# Designing a nanobody against a PqqD family protein

The target is a PqqD family protein from the bacterial candidate phyla, possibly a single domain of it.

Target sequence: MEESFKPRISCRFKIRQDIESWIGFFETRGVLTFNEAGAFIAGQMEGGKTIRQIGEAAKDRFPNMEDPMNEVISIAEQLKEAGLFE

Starting nanobody, numbered sequentially along the chain: QVQLVESGGGLVQPGGSLRLSCAASGFTVYDYNSYWVRQAPGKGPEWLSHMSAYTDSKKYTDSVKGRFTISRDNAKNTLYLQMNSLKPDDTAVYYCVAAEDGAVGPLYWGQGTQVTVSS

Modelled complex:
Amino acid sequence: MEESFKPRISCRFKIRQDIESWIGFFETRGVLTFNEAGAFIAGQMEGGKTIRQIGEAAKDRFPNMEDPMNEVISIAEQLKEAGLFE
Amino acid sequence: QVQLVESGGGLVQPGGSLRLSCAASGFTVYDYNSYWVRQAPGKGPEWLSHMSAYTDSKKYTDSVKGRFTISRDNAKNTLYLQMNSLKPDDTAVYYCVAAEDGAVGPLYWGQGTQVTVSS
Repeated sequence: MEESFKPRISCRFKIRQDIESWIGFFETRGVLTFNEAGAFIAGQMEGGKTIRQIGEAAKDRFPNMEDPMNEVISIAEQLKEAGLFE
Repeated sequence: QVQLVESGGGLVQPGGSLRLSCAASGFTVYDYNSYWVRQAPGKGPEWLSHMSAYTDSKKYTDSVKGRFTISRDNAKNTLYLQMNSLKPDDTAVYYCVAAEDGAVGPLYWGQGTQVTVSS
């Protein structure tokens, strides 16, 4: 996935924290889980930021994250595979 | 192929007990985060309990804390929900749900089992 790509998650997909887990809902059905960093990264995918910019934001928020760019790409690829991009 | 199959639902009187089972195949339950979720008629899903991958850490929503117990039998690759002191408000379809531990991962759902608590 290109670092210049601007991912945009479907407006039907929402991430909420429930029973100490971050759950991603497509409409009313829980379809994905996230950890705290994953939920932050996915929340940046609103169409206005590139993969690179999201990686920079992740590094700023989670300075101990070992490979922010790889994490962002991995999450974006999983969301794309699930059909959750606009 | 990941599958979850719930069983053990049925009709029970108020104050009674049931044990739900969730037989898993295609993955090892110890390696996955596990959940019980229920959906009552006309209501949204309620996430009741969570059991963490690789640990015995267990969490419960307030409505079931002290009455319900999540557990895992790794030898049988099966998740359980022991339900005690059942109330009519516990009437719902109960689902087991599983996900790999990680930054993101898919949720796998069972087909659900009906629990009805009525006199």

All the structures here are computed, and every effect on binding is a prediction rather than a measurement.

## CDR3 along the target's strand and helices

Changing V to F at position 104 of the nanobody gives a far poorer predicted binder. In the parent, this CDR3 valine sits between the target's strand residues L32 and F34 and its helical residues I75 and Q78. The phenylalanine still meets L32, F34 and Q78, but gives up I75 and reaches L79 instead. Both side chains are hydrophobic, so the trouble is probably shape: a compact valine fits this recess, while a rigid ring has to settle differently.

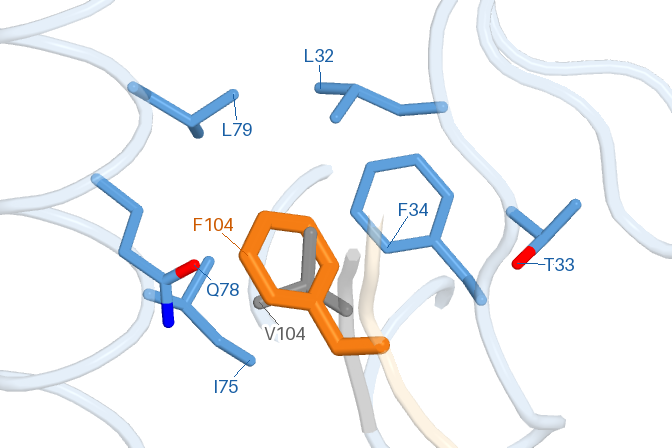
V to F at position 104 near target L32, F34, I75, Q78 and L79, with the old side chain in gray, the new one in orange and target residues in blue. Only one of the repeated predictions is pictured each time, with dashes for its possible hydrogen bonds; only those that persist from model to model count as bonds in the text.

With L to K at position 107, further along CDR3, the variant is also a much poorer predicted binder. The leucine lies against target I23 and the stretch from G30 to T33, and its backbone is hydrogen-bonded to that of target V31. With lysine, the nanobody cannot be placed reliably on the target, so there are no new contacts to compare. Most likely a charged side chain is unwelcome on this largely nonpolar patch.

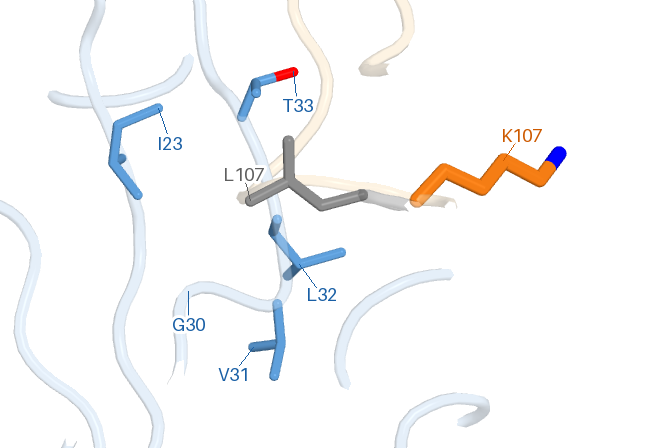
L to K at position 107, with the variant laid onto the parent's pose beside target I23 and G30 to T33.

The mutation G to Q at position 102 leaves the nanobody about as good a predicted binder as before. This CDR3 glycine only grazes target F34 and N35. The variant forms a backbone hydrogen bond with N35, but the glutamine side chain finds no partner, which may be why it adds nothing. The parent keeps its glycine.

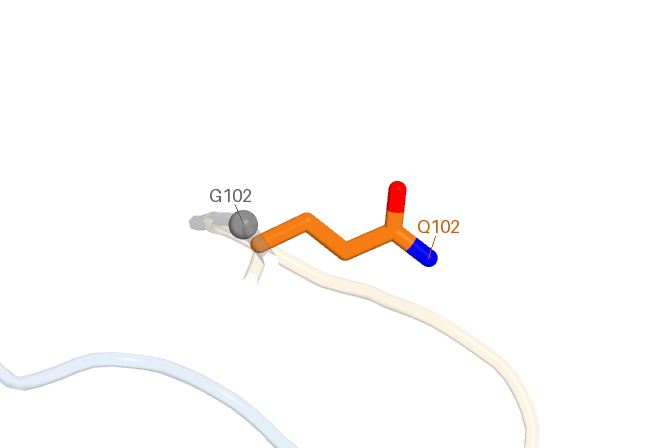
G to Q at position 102, with no target residue near enough to be drawn.

## CDR2 and the target's I19–E20 loop

Replacing Y with G at position 54 makes a better predicted binder. Neither the tyrosine nor the glycine has any lasting contact with the target, so the contacts do not explain the gain. Glycine can adopt backbone angles that other residues find costly, and it may let CDR2 relax, but that is conjecture. This variant becomes the parent.

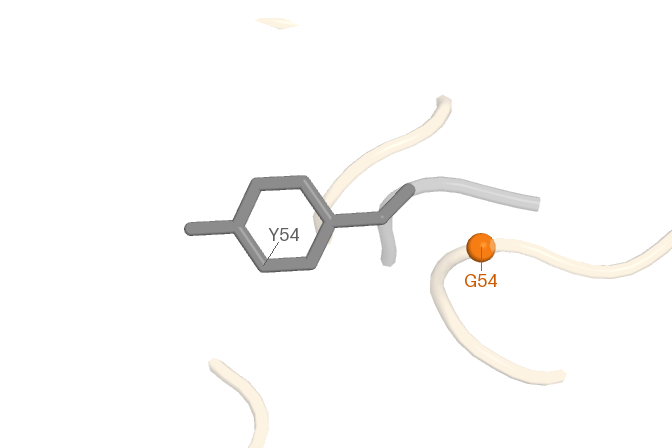
Y to G at position 54, where no target residue lies close enough to be shown.

A poorer predicted binder results from H to W at position 50. The histidine, in CDR2, rests against I19 in a target loop. Tryptophan keeps that contact and extends to target E20, while the nanobody's K59 also comes to lie against I19. So the variant touches more and still does worse. One possibility is that the larger ring crowds the loop where K59 forms a salt bridge with E20 in the starting design. Histidine stays.

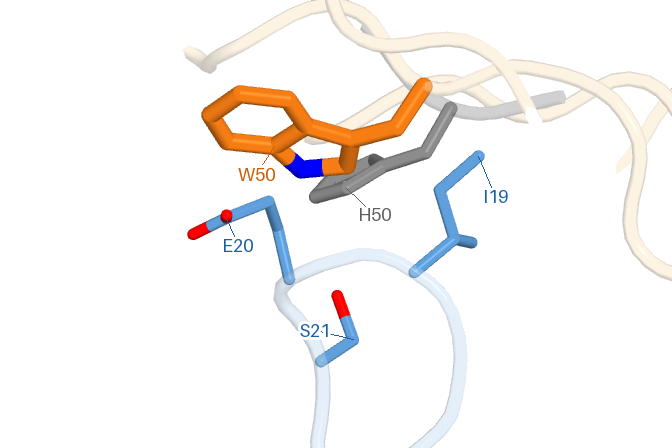
H to W at position 50, beside target I19, E20 and S21.

## Around target T33 and N35

Back in CDR3, G to S at position 105 yields a better predicted binder. Glycine and serine make the same backbone hydrogen bond with target T33. The difference appears nearby, where the nanobody's Y35 now leans on T33 as well. A small side chain may steady this stretch of CDR3, since it restricts the backbone more than glycine does, and help its neighbours close around the threonine. S105 joins G54 in the parent.

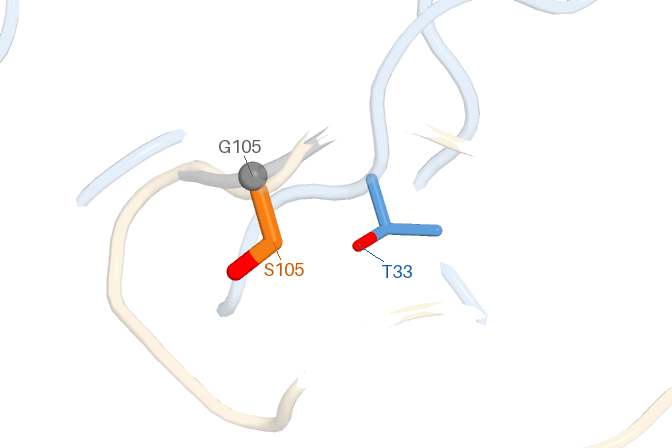
G to S at position 105, next to target T33.

When Y becomes T at position 35, in CDR1, the nanobody is a poorer predicted binder. The tyrosine hydrogen-bonds to target S21 and lies against both S21 and T33. Threonine also has a hydroxyl, but it makes no stable contact, presumably because it is too short to reach. CDR2 shifts too: the nanobody's H50 trades target I19 for E20, and K59 picks up I19. The mutation is dropped.

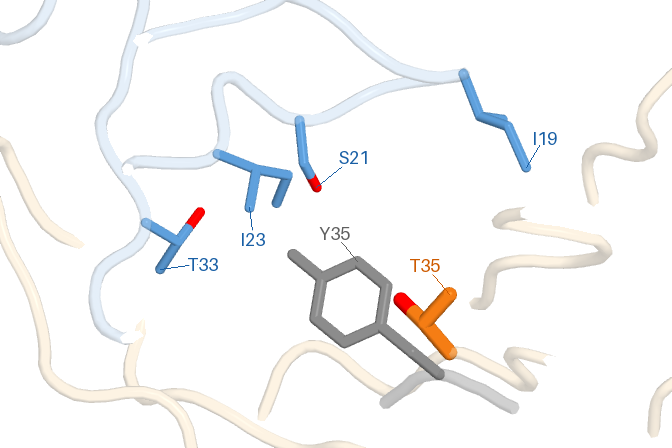
Y to T at position 35, with target I19, S21, I23 and T33.

The variant with A to P at position 103 is neither a better nor a poorer predicted binder. The parent's CDR3 alanine makes a backbone hydrogen bond with target N35 and touches I75 on a target helix. Proline preserves both and adds contact with E71 on that helix. The backbone evidently tolerates the ring, but the small extra contact brings no clear benefit, and alanine is retained.

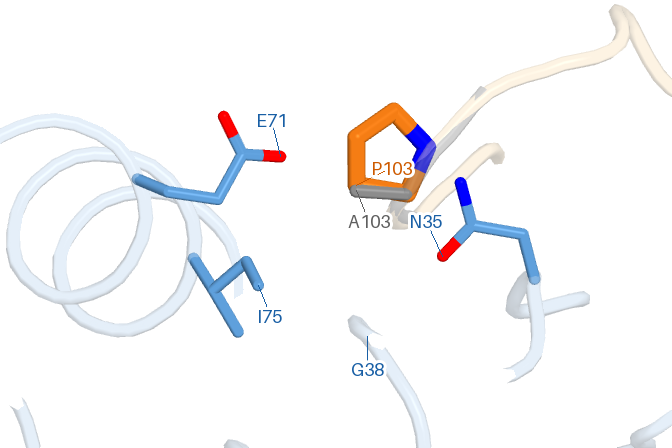
A to P at position 103, among target N35, G38, E71 and I75.

Going from S to V at position 105 produces a poorer predicted binder. The backbone hydrogen bond to target T33 survives, but the nanobody's Y35 no longer rests on that threonine. Valine branches right next to the backbone, and it is probably too bulky for the space that serine occupies.

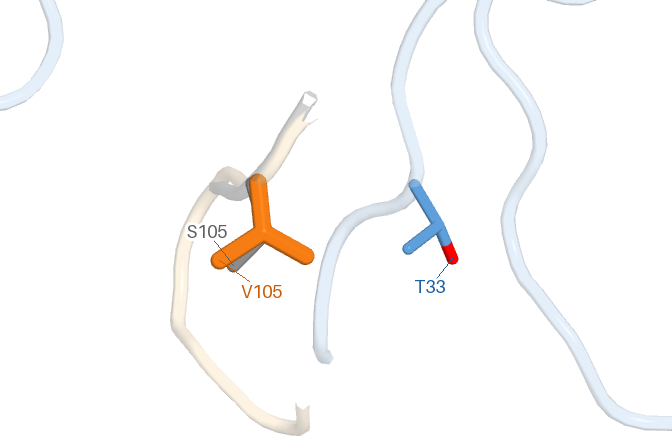
S to V at position 105, alongside target T33.

With S to A at position 105, the variant is about as good a predicted binder as the parent. The backbone bond to target T33 is unchanged and no other contact is lost, so the serine's hydroxyl seems dispensable. Taken together, glycine, serine, alanine and valine suggest that this position does best with a side chain, but only a very small one. Serine remains in the parent.

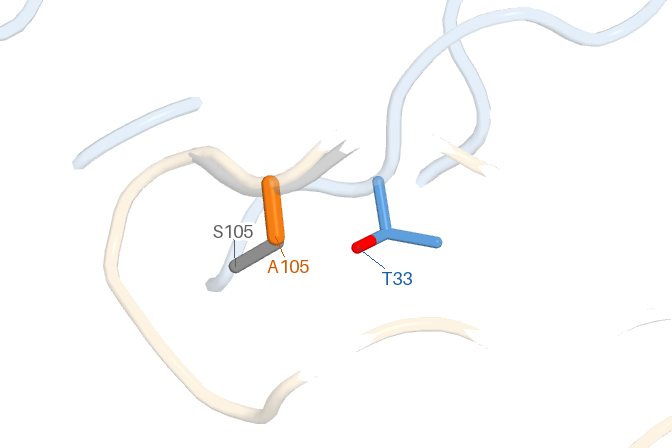
S to A at position 105, shown with target T33.

## The flanks of CDR3

Mutating P to G at position 106 gives a poorer predicted binder. Both residues merely brush target V31 and L32, so the contacts offer no explanation. The proline does sit between the nanobody's S105 and L107, whose backbones bond to the target strand. It may hold them in register, which a flexible glycine would do less well.

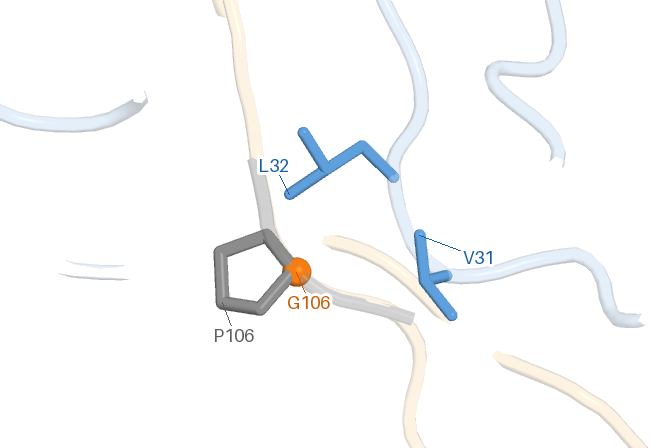
P to G at position 106, near target V31 and L32.

With L to Y at position 107, the nanobody is a far poorer predicted binder. Locally the tyrosine looks comfortable. It keeps the leucine's contacts from target G30 to T33 and the backbone bond to V31, and it also reaches I23 and hydrogen-bonds to T33. The losses are elsewhere, as the nanobody's Y35 comes off target T33 and its framework W47 comes off target F25. The ring may be wedging its neighbours away from the target. Since lysine also fares badly, the site appears to need a nonpolar side chain of about leucine's size.

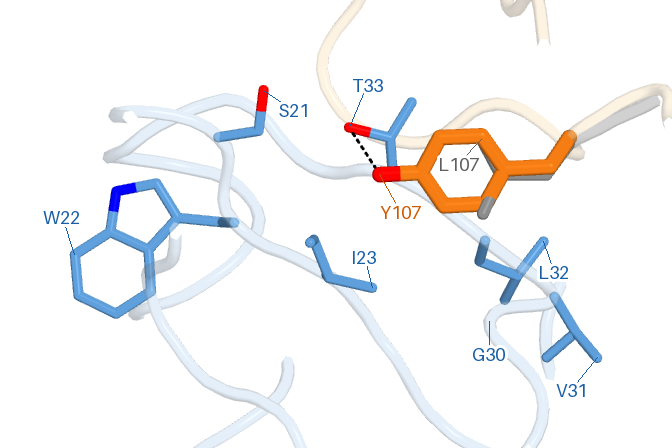
L to Y at position 107, facing target S21 to I23 and G30 to T33.

Shortening E to D at position 100 leaves an essentially equivalent predicted binder. Either acid makes only glancing contact with target T33. The charge is conserved and the side chain seems to do little at the interface, so its length probably matters little. The parent keeps E100.

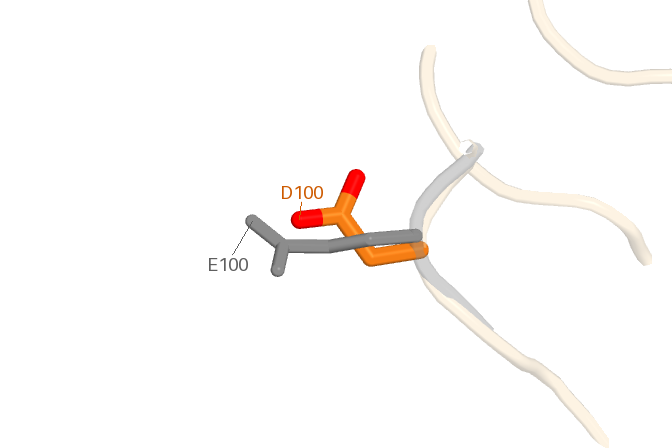
E to D at position 100, with no target residue within drawing distance.

## CDR1 and target S21

The mutation Y to G at position 35 makes the nanobody a poorer predicted binder. The hydrogen bond to target S21 disappears, along with the packing against S21 and T33, and no new contact compensates. As with threonine, the simplest reading is that the residue can no longer span the gap to the target's strands.

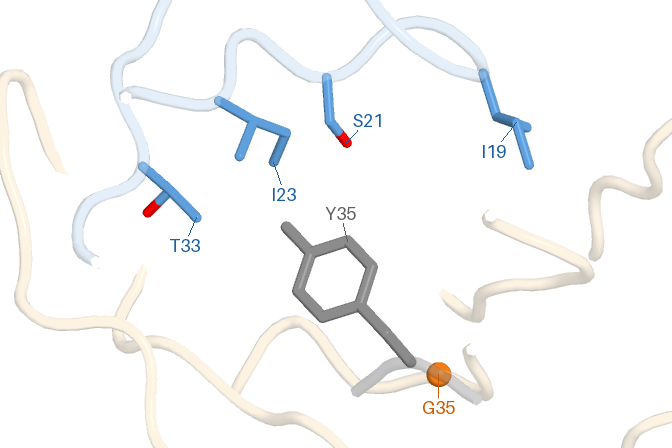
Y to G at position 35, opposite target I19, S21, I23 and T33.

A poorer predicted binder also comes from Y to H at position 35. Histidine is aromatic and can form hydrogen bonds, yet it only skims target S21 and makes neither the tyrosine's hydrogen bond nor its contact with T33. The nanobody's K59 again takes over target I19 from H50. All the substitutes tried here are shorter than tyrosine, which suggests that what counts is reach, with a polar group at the far end.

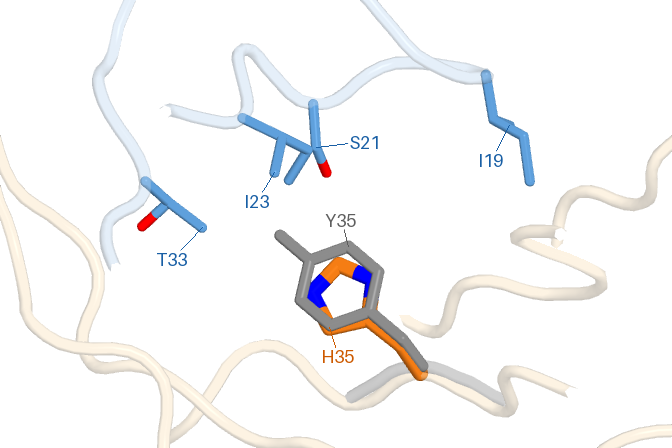
Y to H at position 35, shown against target I19, S21, I23 and T33.

## The CDR3 tip and the target's helices

Changing A to Y at position 103 gives a better predicted binder. The backbone hydrogen bond with target N35 and the contact with I75 both persist. The ring now also spreads over N35 itself, the helical residues A37, G38 and E71, and M65 in a loop. Alanine and glycine leave room on a helix surface for a flat ring to lie close, and covering that area is the likely source of the gain. It would also explain why the smaller proline makes no difference. The nanobody's Y35 loses its packing against target T33, but the variant comes out ahead regardless, and Y103 is kept.

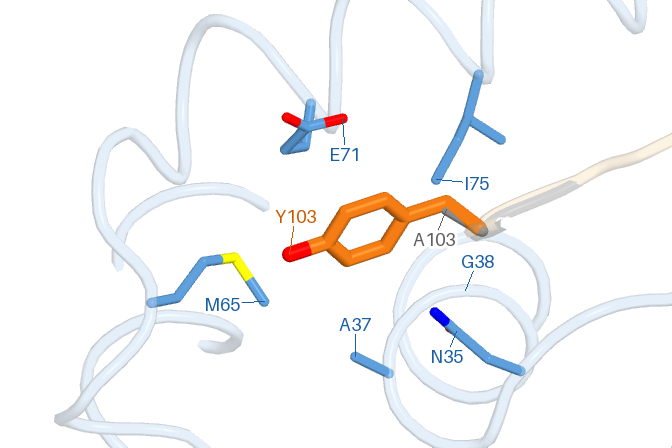
A to Y at position 103, surrounded by target N35, A37, G38, M65, E71 and I75.

## What the target wants from a binder

The best design carries Y to G at position 54, G to S at position 105 and A to Y at position 103. It is a far better predicted binder than the starting nanobody, and its interface is modelled with confidence.

Final sequence: QVQLVESGGGLVQPGGSLRLSCAASGFTVYDYNSYWVRQAPGKGPEWLSHMSAGTDSKKYTDSVKGRFTISRDNAKNTLYLQMNSLKPDDTAVYYCVAAEDGYVSPLYWGQGTQVTVSS

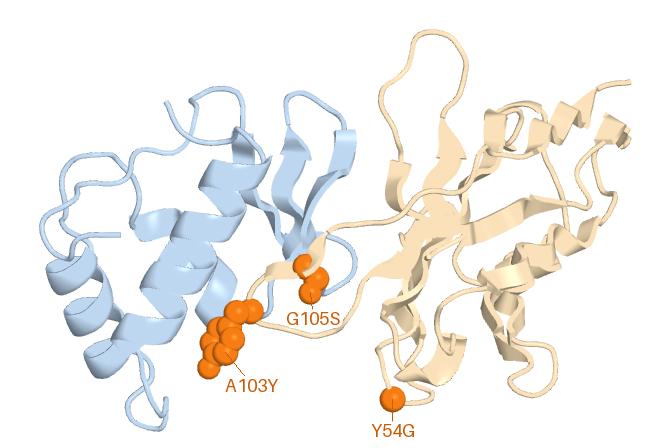
The final complex, with the target in pale blue, the nanobody in pale orange and the side chains that differ from the start as orange spheres.

The predictions favor a CDR3 that runs along the target's strand and pairs with it backbone to backbone. The nanobody's G102 and Y103 bond to target N35, S105 to T33, and L107 to V31. Framework W109 continues the line with a hydrogen bond to the backbone of target G30.

Along that stretch, each side chain has its own size requirement. The models prefer a large aromatic at position 103 to cover the helical surface, and a compact hydrophobic valine at 104 between target L32, F34 and I75. They favor serine or alanine at 105, proline at 106 and leucine at 107. Positions 100 and 102 tolerate the substitutions tried.

Outside CDR3, the predictions favor tyrosine at position 35, which hydrogen-bonds to target S21 and T33 in the final model, and histidine at 50 against target I19. Glycine at 54 helps without touching the target. The nanobody's K59 pairs with target E20, W47 lies on I23 and F25, and P45 meets T28, though no variant tests these positions.

The changes the predictions most strongly disfavor are phenylalanine at 104 and lysine or tyrosine at 107. Valine at 105, glycine at 106, tryptophan at 50 and shorter residues at 35 also carry a cost. Extra contact alone is a poor guide on this target: of the bulky residues tried, only the one over the helical surface beside target N35 improves predicted binding.